A minibinder against a Dehalococcoidia GIY-YIG domain protein

The starting design was an 86-residue helical minibinder that lay with its second and third helices against the strands and loops of a GIY-YIG domain-containing protein from a Dehalococcoidia bacterium. All structures and outcomes described here came from computation, and none was measured experimentally.

Target sequence: MARNVYVLLNFTRKERYYGTTEKPVRQRVKEQRSGGTIAIRHWNWARDDIRYRTLATGLPDSKAIEKAHKLESRKPPKGWKTIQTGGR

Starting design: QSKAFKKVLKEVQASLAELRAEIRALAAKGKNAESAEKGFELVIDRSGELFDIVTKNISDKDEKTILKDMIWKIISAIGDLVDAMQ

Predicted structure:
Amino acid sequence: MARNVYVLLNFTRKERYYGTTEKPVRQRVKEQRSGGTIAIRHWNWARDDIRYRTLATGLPDSKAIEKAHKLESRKPPKGWKTIQTGGR
Amino acid sequence: QSKAFKKVLKEVQASLAELRAEIRALAAKGKNAESAEKGFELVIDRSGELFDIVTKNISDKDEKTILKDMIWKIISAIGDLVDAMQ
Repeated sequence: MARNVYVLLNFTRKERYYGTTEKPVRQRVKEQRSGGTIAIRHWNWARDDIRYRTLATGLPDSKAIEKAHKLESRKPPKGWKTIQTGGR
Repeated sequence: QSKAFKKVLKEVQASLAELRAEIRALAAKGKNAESAEKGFELVIDRSGELFDIVTKNISDKDEKTILKDMIWKIISAIGDLVDAMQ
């Protein structure tokens, strides 16, 4: 299966979330905007400045999950937090 | 387009050009995980500063959307330079 890796950046809260998906990233983010992702349920998609970026496309499932896990463990920029459940 | 929009657009464009040059300078010093990490920090910090400038100085919703979307499009292209450093 082909799996993509992406990041959500919440500039209002200075929080980032790494995720993987088999869907086009823009479609997955649209679904997350509608709710249902527990790790970021405190985000206000209507008021927060949230942007996304694709980091890799078309990886095997294990490689995408490994990449997301590695990114999640990196030190965030000053003043930022990384949401720890995005490697799944 | 409002006077505020034109003024902010000029500031944003100048700041993005400066960021691009900073990222290229980082890449010229070495393409590795350390410089890529610094590059990502610069990209995130500058994006936040520019979004704040737009929010503080632009009251029209459509003008805000245009500027923020433009910033992020250019930021994403600069982010590709940072990705190439890894």

On helix 2, Ile44, Ser47 and Phe51 gathered around the target's Phe11. Helix 3 laid Trp72 beside them and paired charged side chains with the target's Asp49, Arg51 and Arg53. Each design below was compared with its parent, the best design up to that point.

The first design was F40S/K68E/Q86G. Phe40 had no steady contact, Lys68 formed a salt bridge with target Asp49, and Gln86 hydrogen-bonded to target Arg74. The combination was predicted to disfavor complex formation strongly, and no reliable binding pose emerged. Glu68 would face another acid, although the edits' separate effects were unknown.

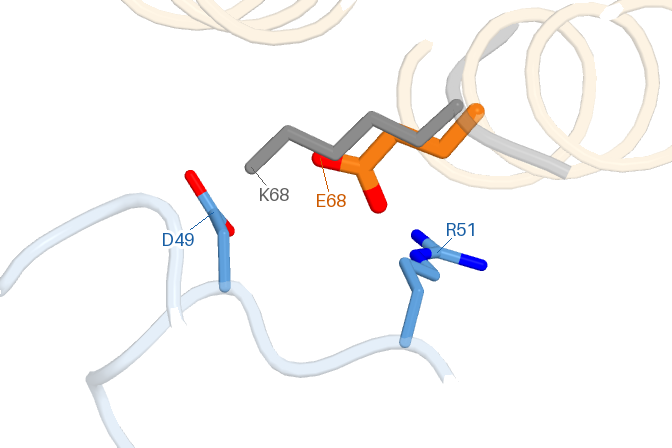
K68E overlaid on the parent's pose near target Asp49 and Arg51, with the old side chain gray, the new one orange and target residues blue. Only one of the repeated predictions is pictured each time, with dashes for its possible hydrogen bonds; the text counts only contacts that most of the models share.

S47I replaced a small serine resting against target Phe11. The variant was expected to associate less readily than the parent. Isoleucine still touched Phe11, but the binder's Trp72 lost its hydrogen bond to the backbone of target Tyr52, suggesting that the extra bulk disturbed nearby packing.

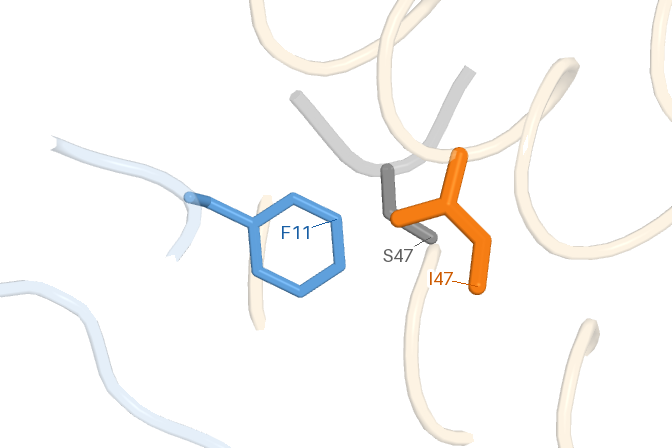
S47I beside target Phe11.

I44V/F51R/W72N changed three hydrophobic residues. Ile44 touched target Leu9, Phe11, Pro77 and Trp80; Phe51 touched Phe11, Asp49 and Arg51; and Trp72 lay against Leu9, Phe11 and Arg51. The binder ended up with far worse predicted binding and no dependable pose. Together, the edits probably stripped too much nonpolar surface from around target Phe11.

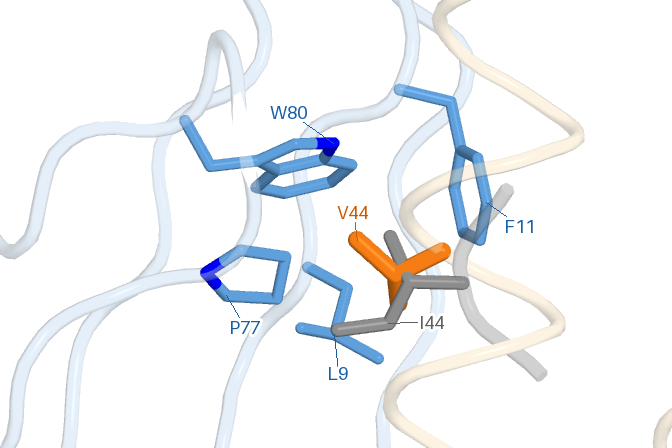
I44V with target Leu9, Phe11, Pro77 and Trp80.

S76H altered a serine involved in a backbone hydrogen bond with target Arg53. Modelled binding got worse. Histidine both packed against Arg53 and hydrogen-bonded to it, so the contacts did not explain the decline.

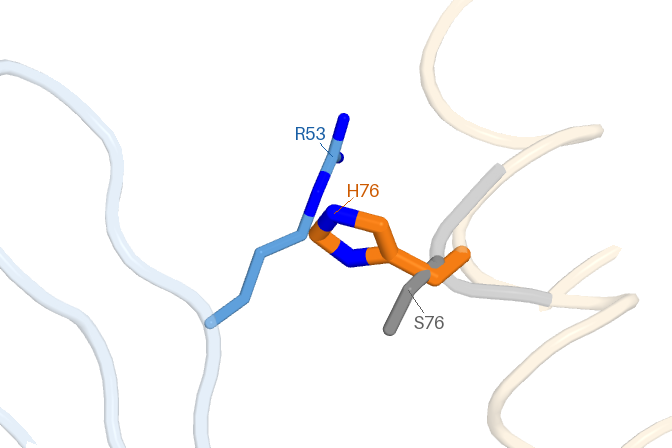
S76H next to target Arg53.

In E41R/T55V/Q86L, Glu41 had only grazed target Pro77 and Thr55 target Asp49, while Gln86 had bonded to target Arg74. In silico, affinity fell steeply, and the binder could not be placed with confidence. Leucine cannot make that side-chain hydrogen bond, and Arg41 would approach a lysine-bearing target loop; either might have contributed.

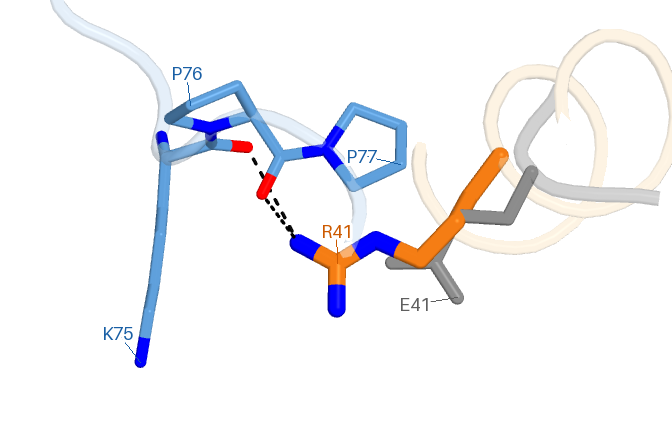
E41R near target Lys75, Pro76 and Pro77.

K68F changed only the lysine that packed and paired with target Asp49. The modelled complex appeared much less stable than the parent's and had no trustworthy pose. Since glutamate here had also accompanied a large drop, the positive charge opposite Asp49 was probably important.

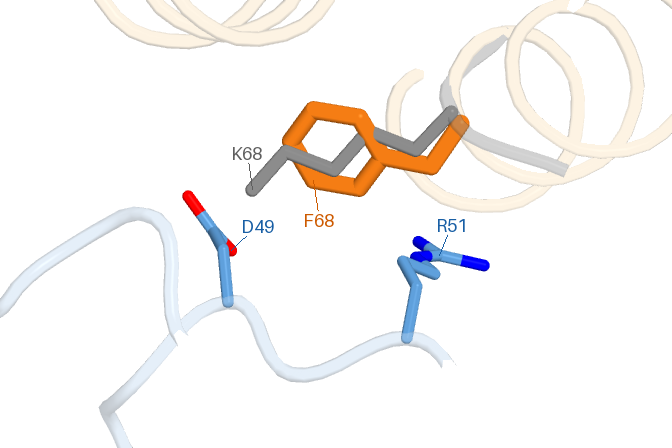
K68F overlaid on the parent's pose, with target Asp49 and Arg51.

E37L/I44V/D80R combined edits to Glu37, which brushed target Lys75, Ile44 on the hydrophobic patch, and Asp80, salt-bridged to target Arg53. The set likely disfavored complex formation by a wide margin, leaving the pose uncertain. Setting one arginine against another was a plausible cause, though not an isolated one.

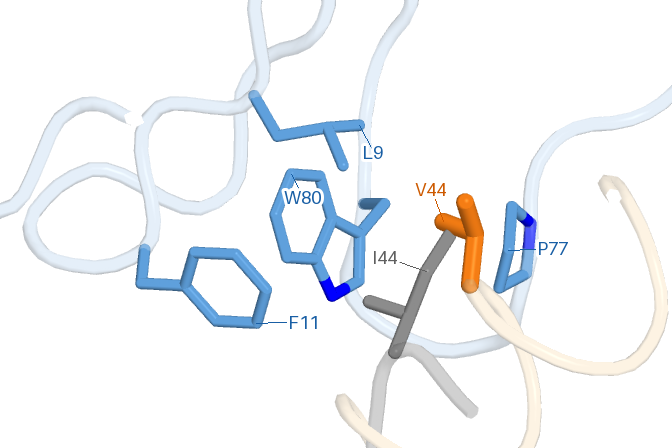
I44V facing target Leu9, Phe11, Pro77 and Trp80.

G79M added a side chain where glycine had made a backbone hydrogen bond with target Arg53. The variant was predicted to associate far more readily and became the parent. Methionine packed against Arg53, and the binder's Glu41 gained a hydrogen bond to the backbone of target Lys78. The flexible side chain probably covered the arginine's nonpolar stem, and methionine also suits a helix better than glycine does.

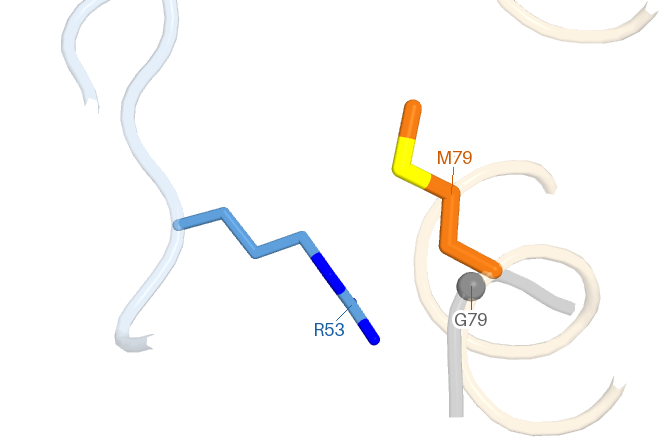
G79M alongside target Arg53.

M79A shortened that methionine lying against target Arg53. The binder ended up binding worse in the prediction. Alanine still reached Arg53, but the bond from Glu41 to target Lys78 disappeared. Because alanine also favors helices, methionine's length seemed to matter.

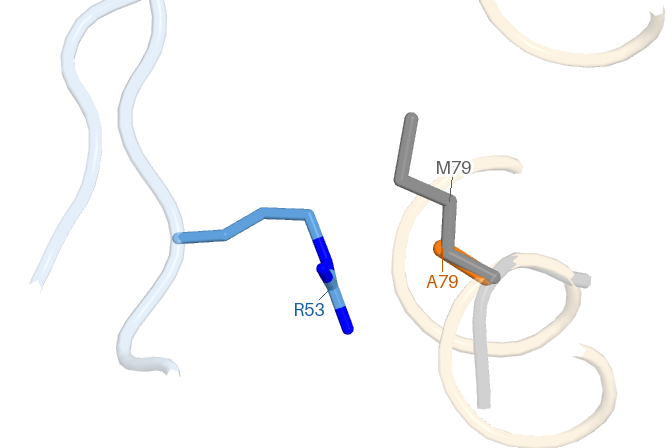
M79A with target Arg53.

D69W replaced the aspartate salt-bridged to target Arg51. Computed binding weakened. Tryptophan found no steady contact, and Glu41 again lost its bond to target Lys78. A charge pair had apparently been given up for nothing in return.

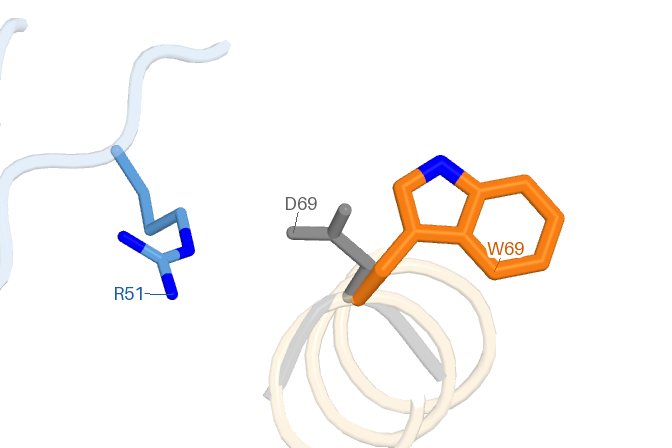
D69W near target Arg51.

W72I changed the tryptophan that packed against target Leu9, Phe11 and Arg51 and bonded to the Tyr52 backbone. In silico, affinity dropped sharply, with no convincing pose. Isoleucine is hydrophobic but has neither the broad ring nor its hydrogen-bond donor, so hydrophobicity alone was probably insufficient here.

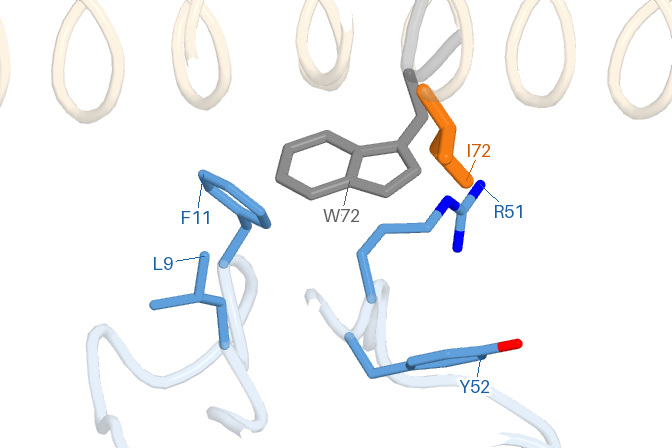
W72I overlaid on the parent's pose, with target Leu9, Phe11, Arg51 and Tyr52.

E41M/I44V/G48D edited helix 2, where Glu41 contacted target Pro77 and Lys78, Ile44 contacted Leu9, Phe11 and Trp80, and Gly48 skimmed Phe11. The predicted complex appeared far less stable, and its pose was unresolved. A charge beside target Phe11 may have been costly. Val44 had featured in repeated large losses, but always with other edits.

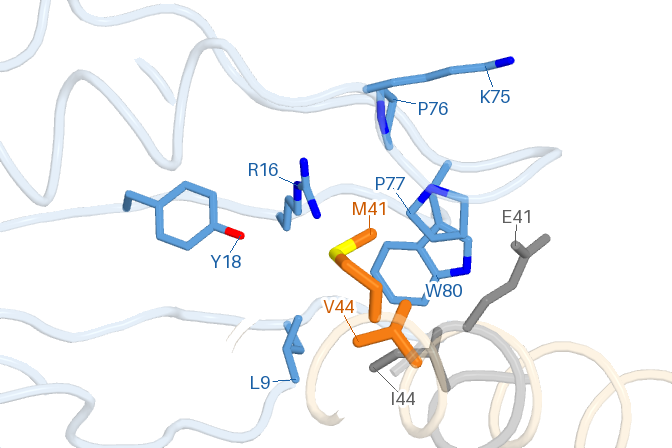
I44V and E41M among target Leu9, Arg16, Tyr18, Lys75, Pro76, Pro77 and Trp80.

W72L/S76W/M79D changed Trp72, on the patch around target Phe11, along with Ser76 and Met79, both in contact with target Arg53. These edits likely disfavored complex formation heavily, and no reliable pose was found. Each resembled an earlier costly edit: removing the ring at 72, enlarging 76 or shortening 79.

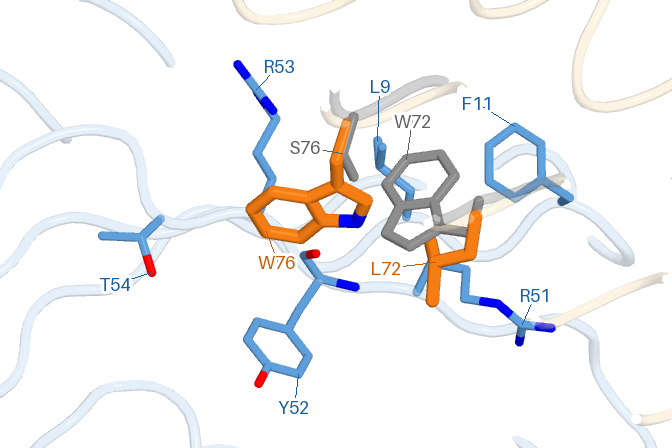
W72L and S76W overlaid on the parent's pose, with target Leu9, Phe11 and Arg51 through Thr54.

S47Y returned to the serine against target Phe11. The variant was expected to associate much less readily than the parent. Tyrosine packed against target Phe11 and Asp49 and hydrogen-bonded to Asp49 and Arg51. However, the binder's Phe51 lost contact with target Phe11 and Arg51, and Glu41 lost its bond to target Lys78. As with isoleucine, a larger residue seemed to gain room at its neighbors' expense.

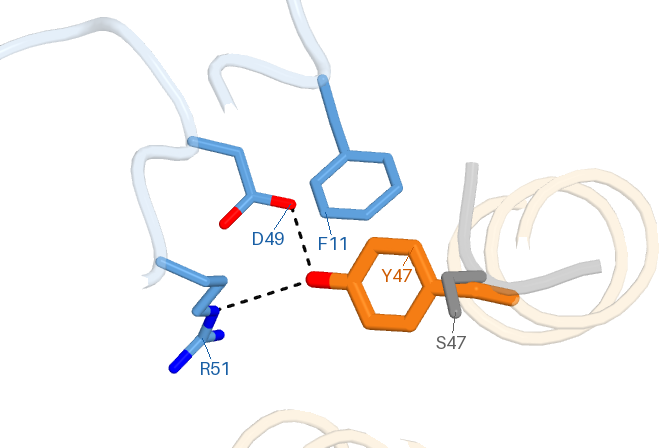
S47Y with target Phe11, Asp49 and Arg51.

E37S/S47L/S76T altered residues that had brushed target Lys75, rested on Phe11 and bonded with Arg53, respectively. The binder ended up with much poorer predicted binding, in a shifted pose. Ser37 and Leu47 made no steady contacts. Thr76 and Met79 met target Leu9, Ile75 met target Phe11, and Asp52 paired with target Lys14, but Ile44 left target Phe11 and Trp80, and Glu41 left target Lys78. Added bulk at 47 or 76 may have displaced the helices.

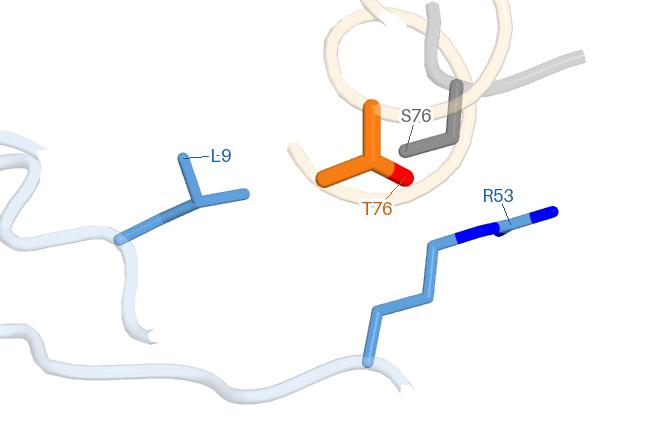
S76T near target Leu9 and Arg53, with the parent overlaid on the new pose.

F40E/E41N/I44L changed Phe40, which had no steady contact, Glu41, which touched target Pro77 and Lys78, and Ile44, which touched target Leu9, Phe11 and Trp80. Modelled binding improved, and this design became the parent. Glu40 formed salt bridges with target Arg16 and Arg74 and a hydrogen bond with Tyr18. Asn41 packed against target Pro77 and bonded to the Lys75 backbone, while Leu44 lay on Leu9, Pro77 and Trp80. Elsewhere, Glu37 reached target Arg74, Asp45 reached target Pro77 and Asp52 paired with target Lys14. An acid among the arginines was an appealing explanation, but no edit was tested alone.

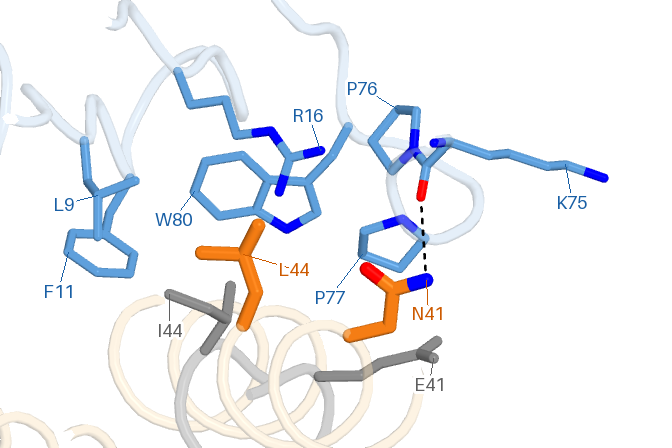
I44L and E41N among target Leu9, Phe11, Arg16, Lys75, Pro76, Pro77 and Trp80.

Q86K replaced the terminal glutamine hydrogen-bonded to target Arg74. In silico, it lowered affinity. Lysine brought a positive charge close to that arginine, and Glu37 and Glu40 both lost contact with it. Glu40 also lost target Tyr18, though Leu44 gained target Phe11. Repulsion probably unsettled this polar network.

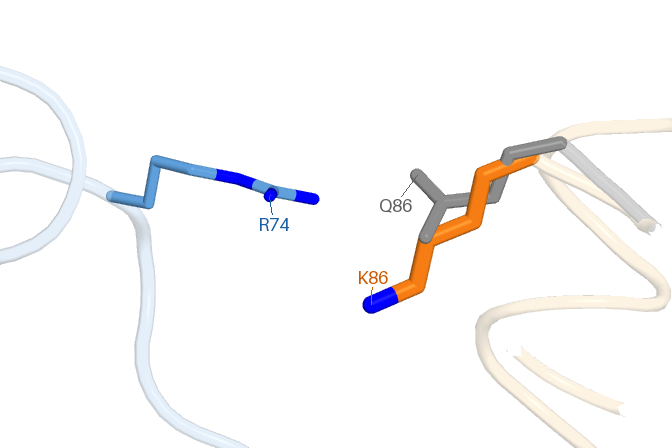
Q86K near target Arg74, with the parent overlaid on the new pose.

D45E lengthened the aspartate resting on target Pro77. The modelled complex appeared about as stable as the parent's, and the parent was kept. Glutamate preserved both the contact and the charge, which likely explained the tolerance.

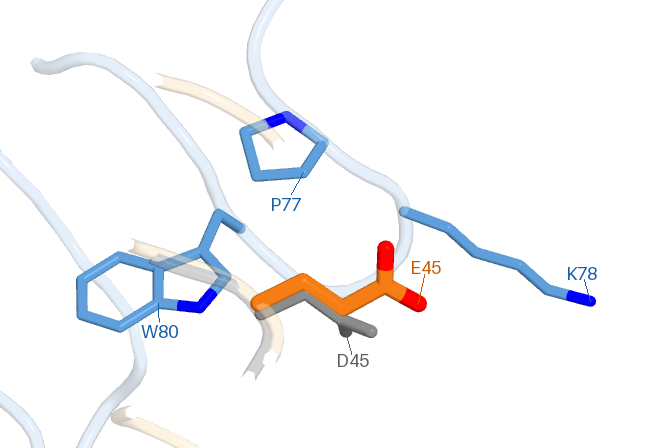
D45E with target Pro77, Lys78 and Trp80.

L44A/W72L/D80A trimmed Leu44, on target Leu9, Pro77 and Trp80; Trp72, now on target Leu9, Phe11, Arg51 and Arg53; and Asp80, paired with target Arg53. Complex formation was predicted to be strongly disfavored, with no credible pose. Losing packing on both helices along with a salt bridge probably left too little to hold the binder.

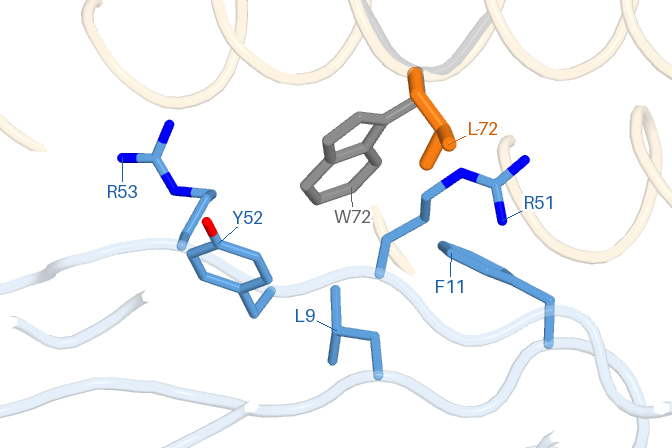
W72L overlaid on the parent's pose, with target Leu9, Phe11, Arg51, Tyr52 and Arg53.

The best design overall carried F40E/E41N/I44L/G79M. It had a confidently modelled interface and far better predicted binding than the starting design.

Final design: QSKAFKKVLKEVQASLAELRAEIRALAAKGKNAESAEKGENLVLDRSGELFDIVTKNISDKDEKTILKDMIWKIISAIMDLVDAMQ

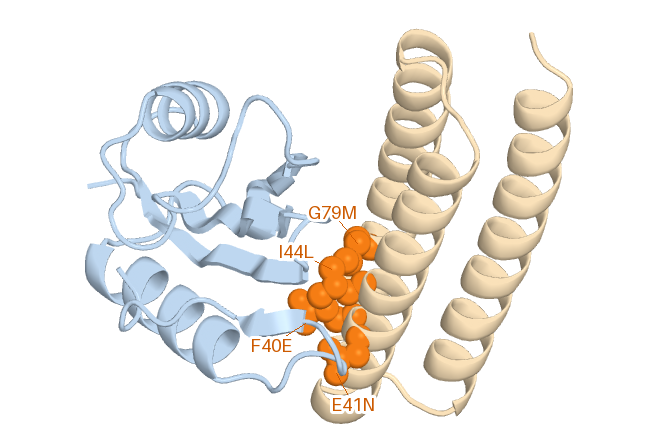
The final complex, with the target pale blue, the binder pale orange and side chains that differ from the start as orange spheres.

The predictions favored a binder that covered the target's Leu9, Phe11, Pro77 and Trp80 with Trp72, Phe51 and a sizeable aliphatic residue at 44, and that laid a long methionine at 79 against target Arg53. Around this core they favored complementary charges: Lys68 opposite target Asp49, Asp69 opposite Arg51, and Asp80 and Asp83 opposite Arg53, with single edits supporting the first two. The target's Arg74 and its surroundings appeared to suit Glu40, Asn41 and a neutral Gln86, though the first two were only tested together with Leu44. Either acid served at 45. The changes to avoid were enlarging the serines at 47 and 76, replacing Trp72 with something smaller, shortening Met79, breaking the charge pairs and placing a positive charge beside target Arg74.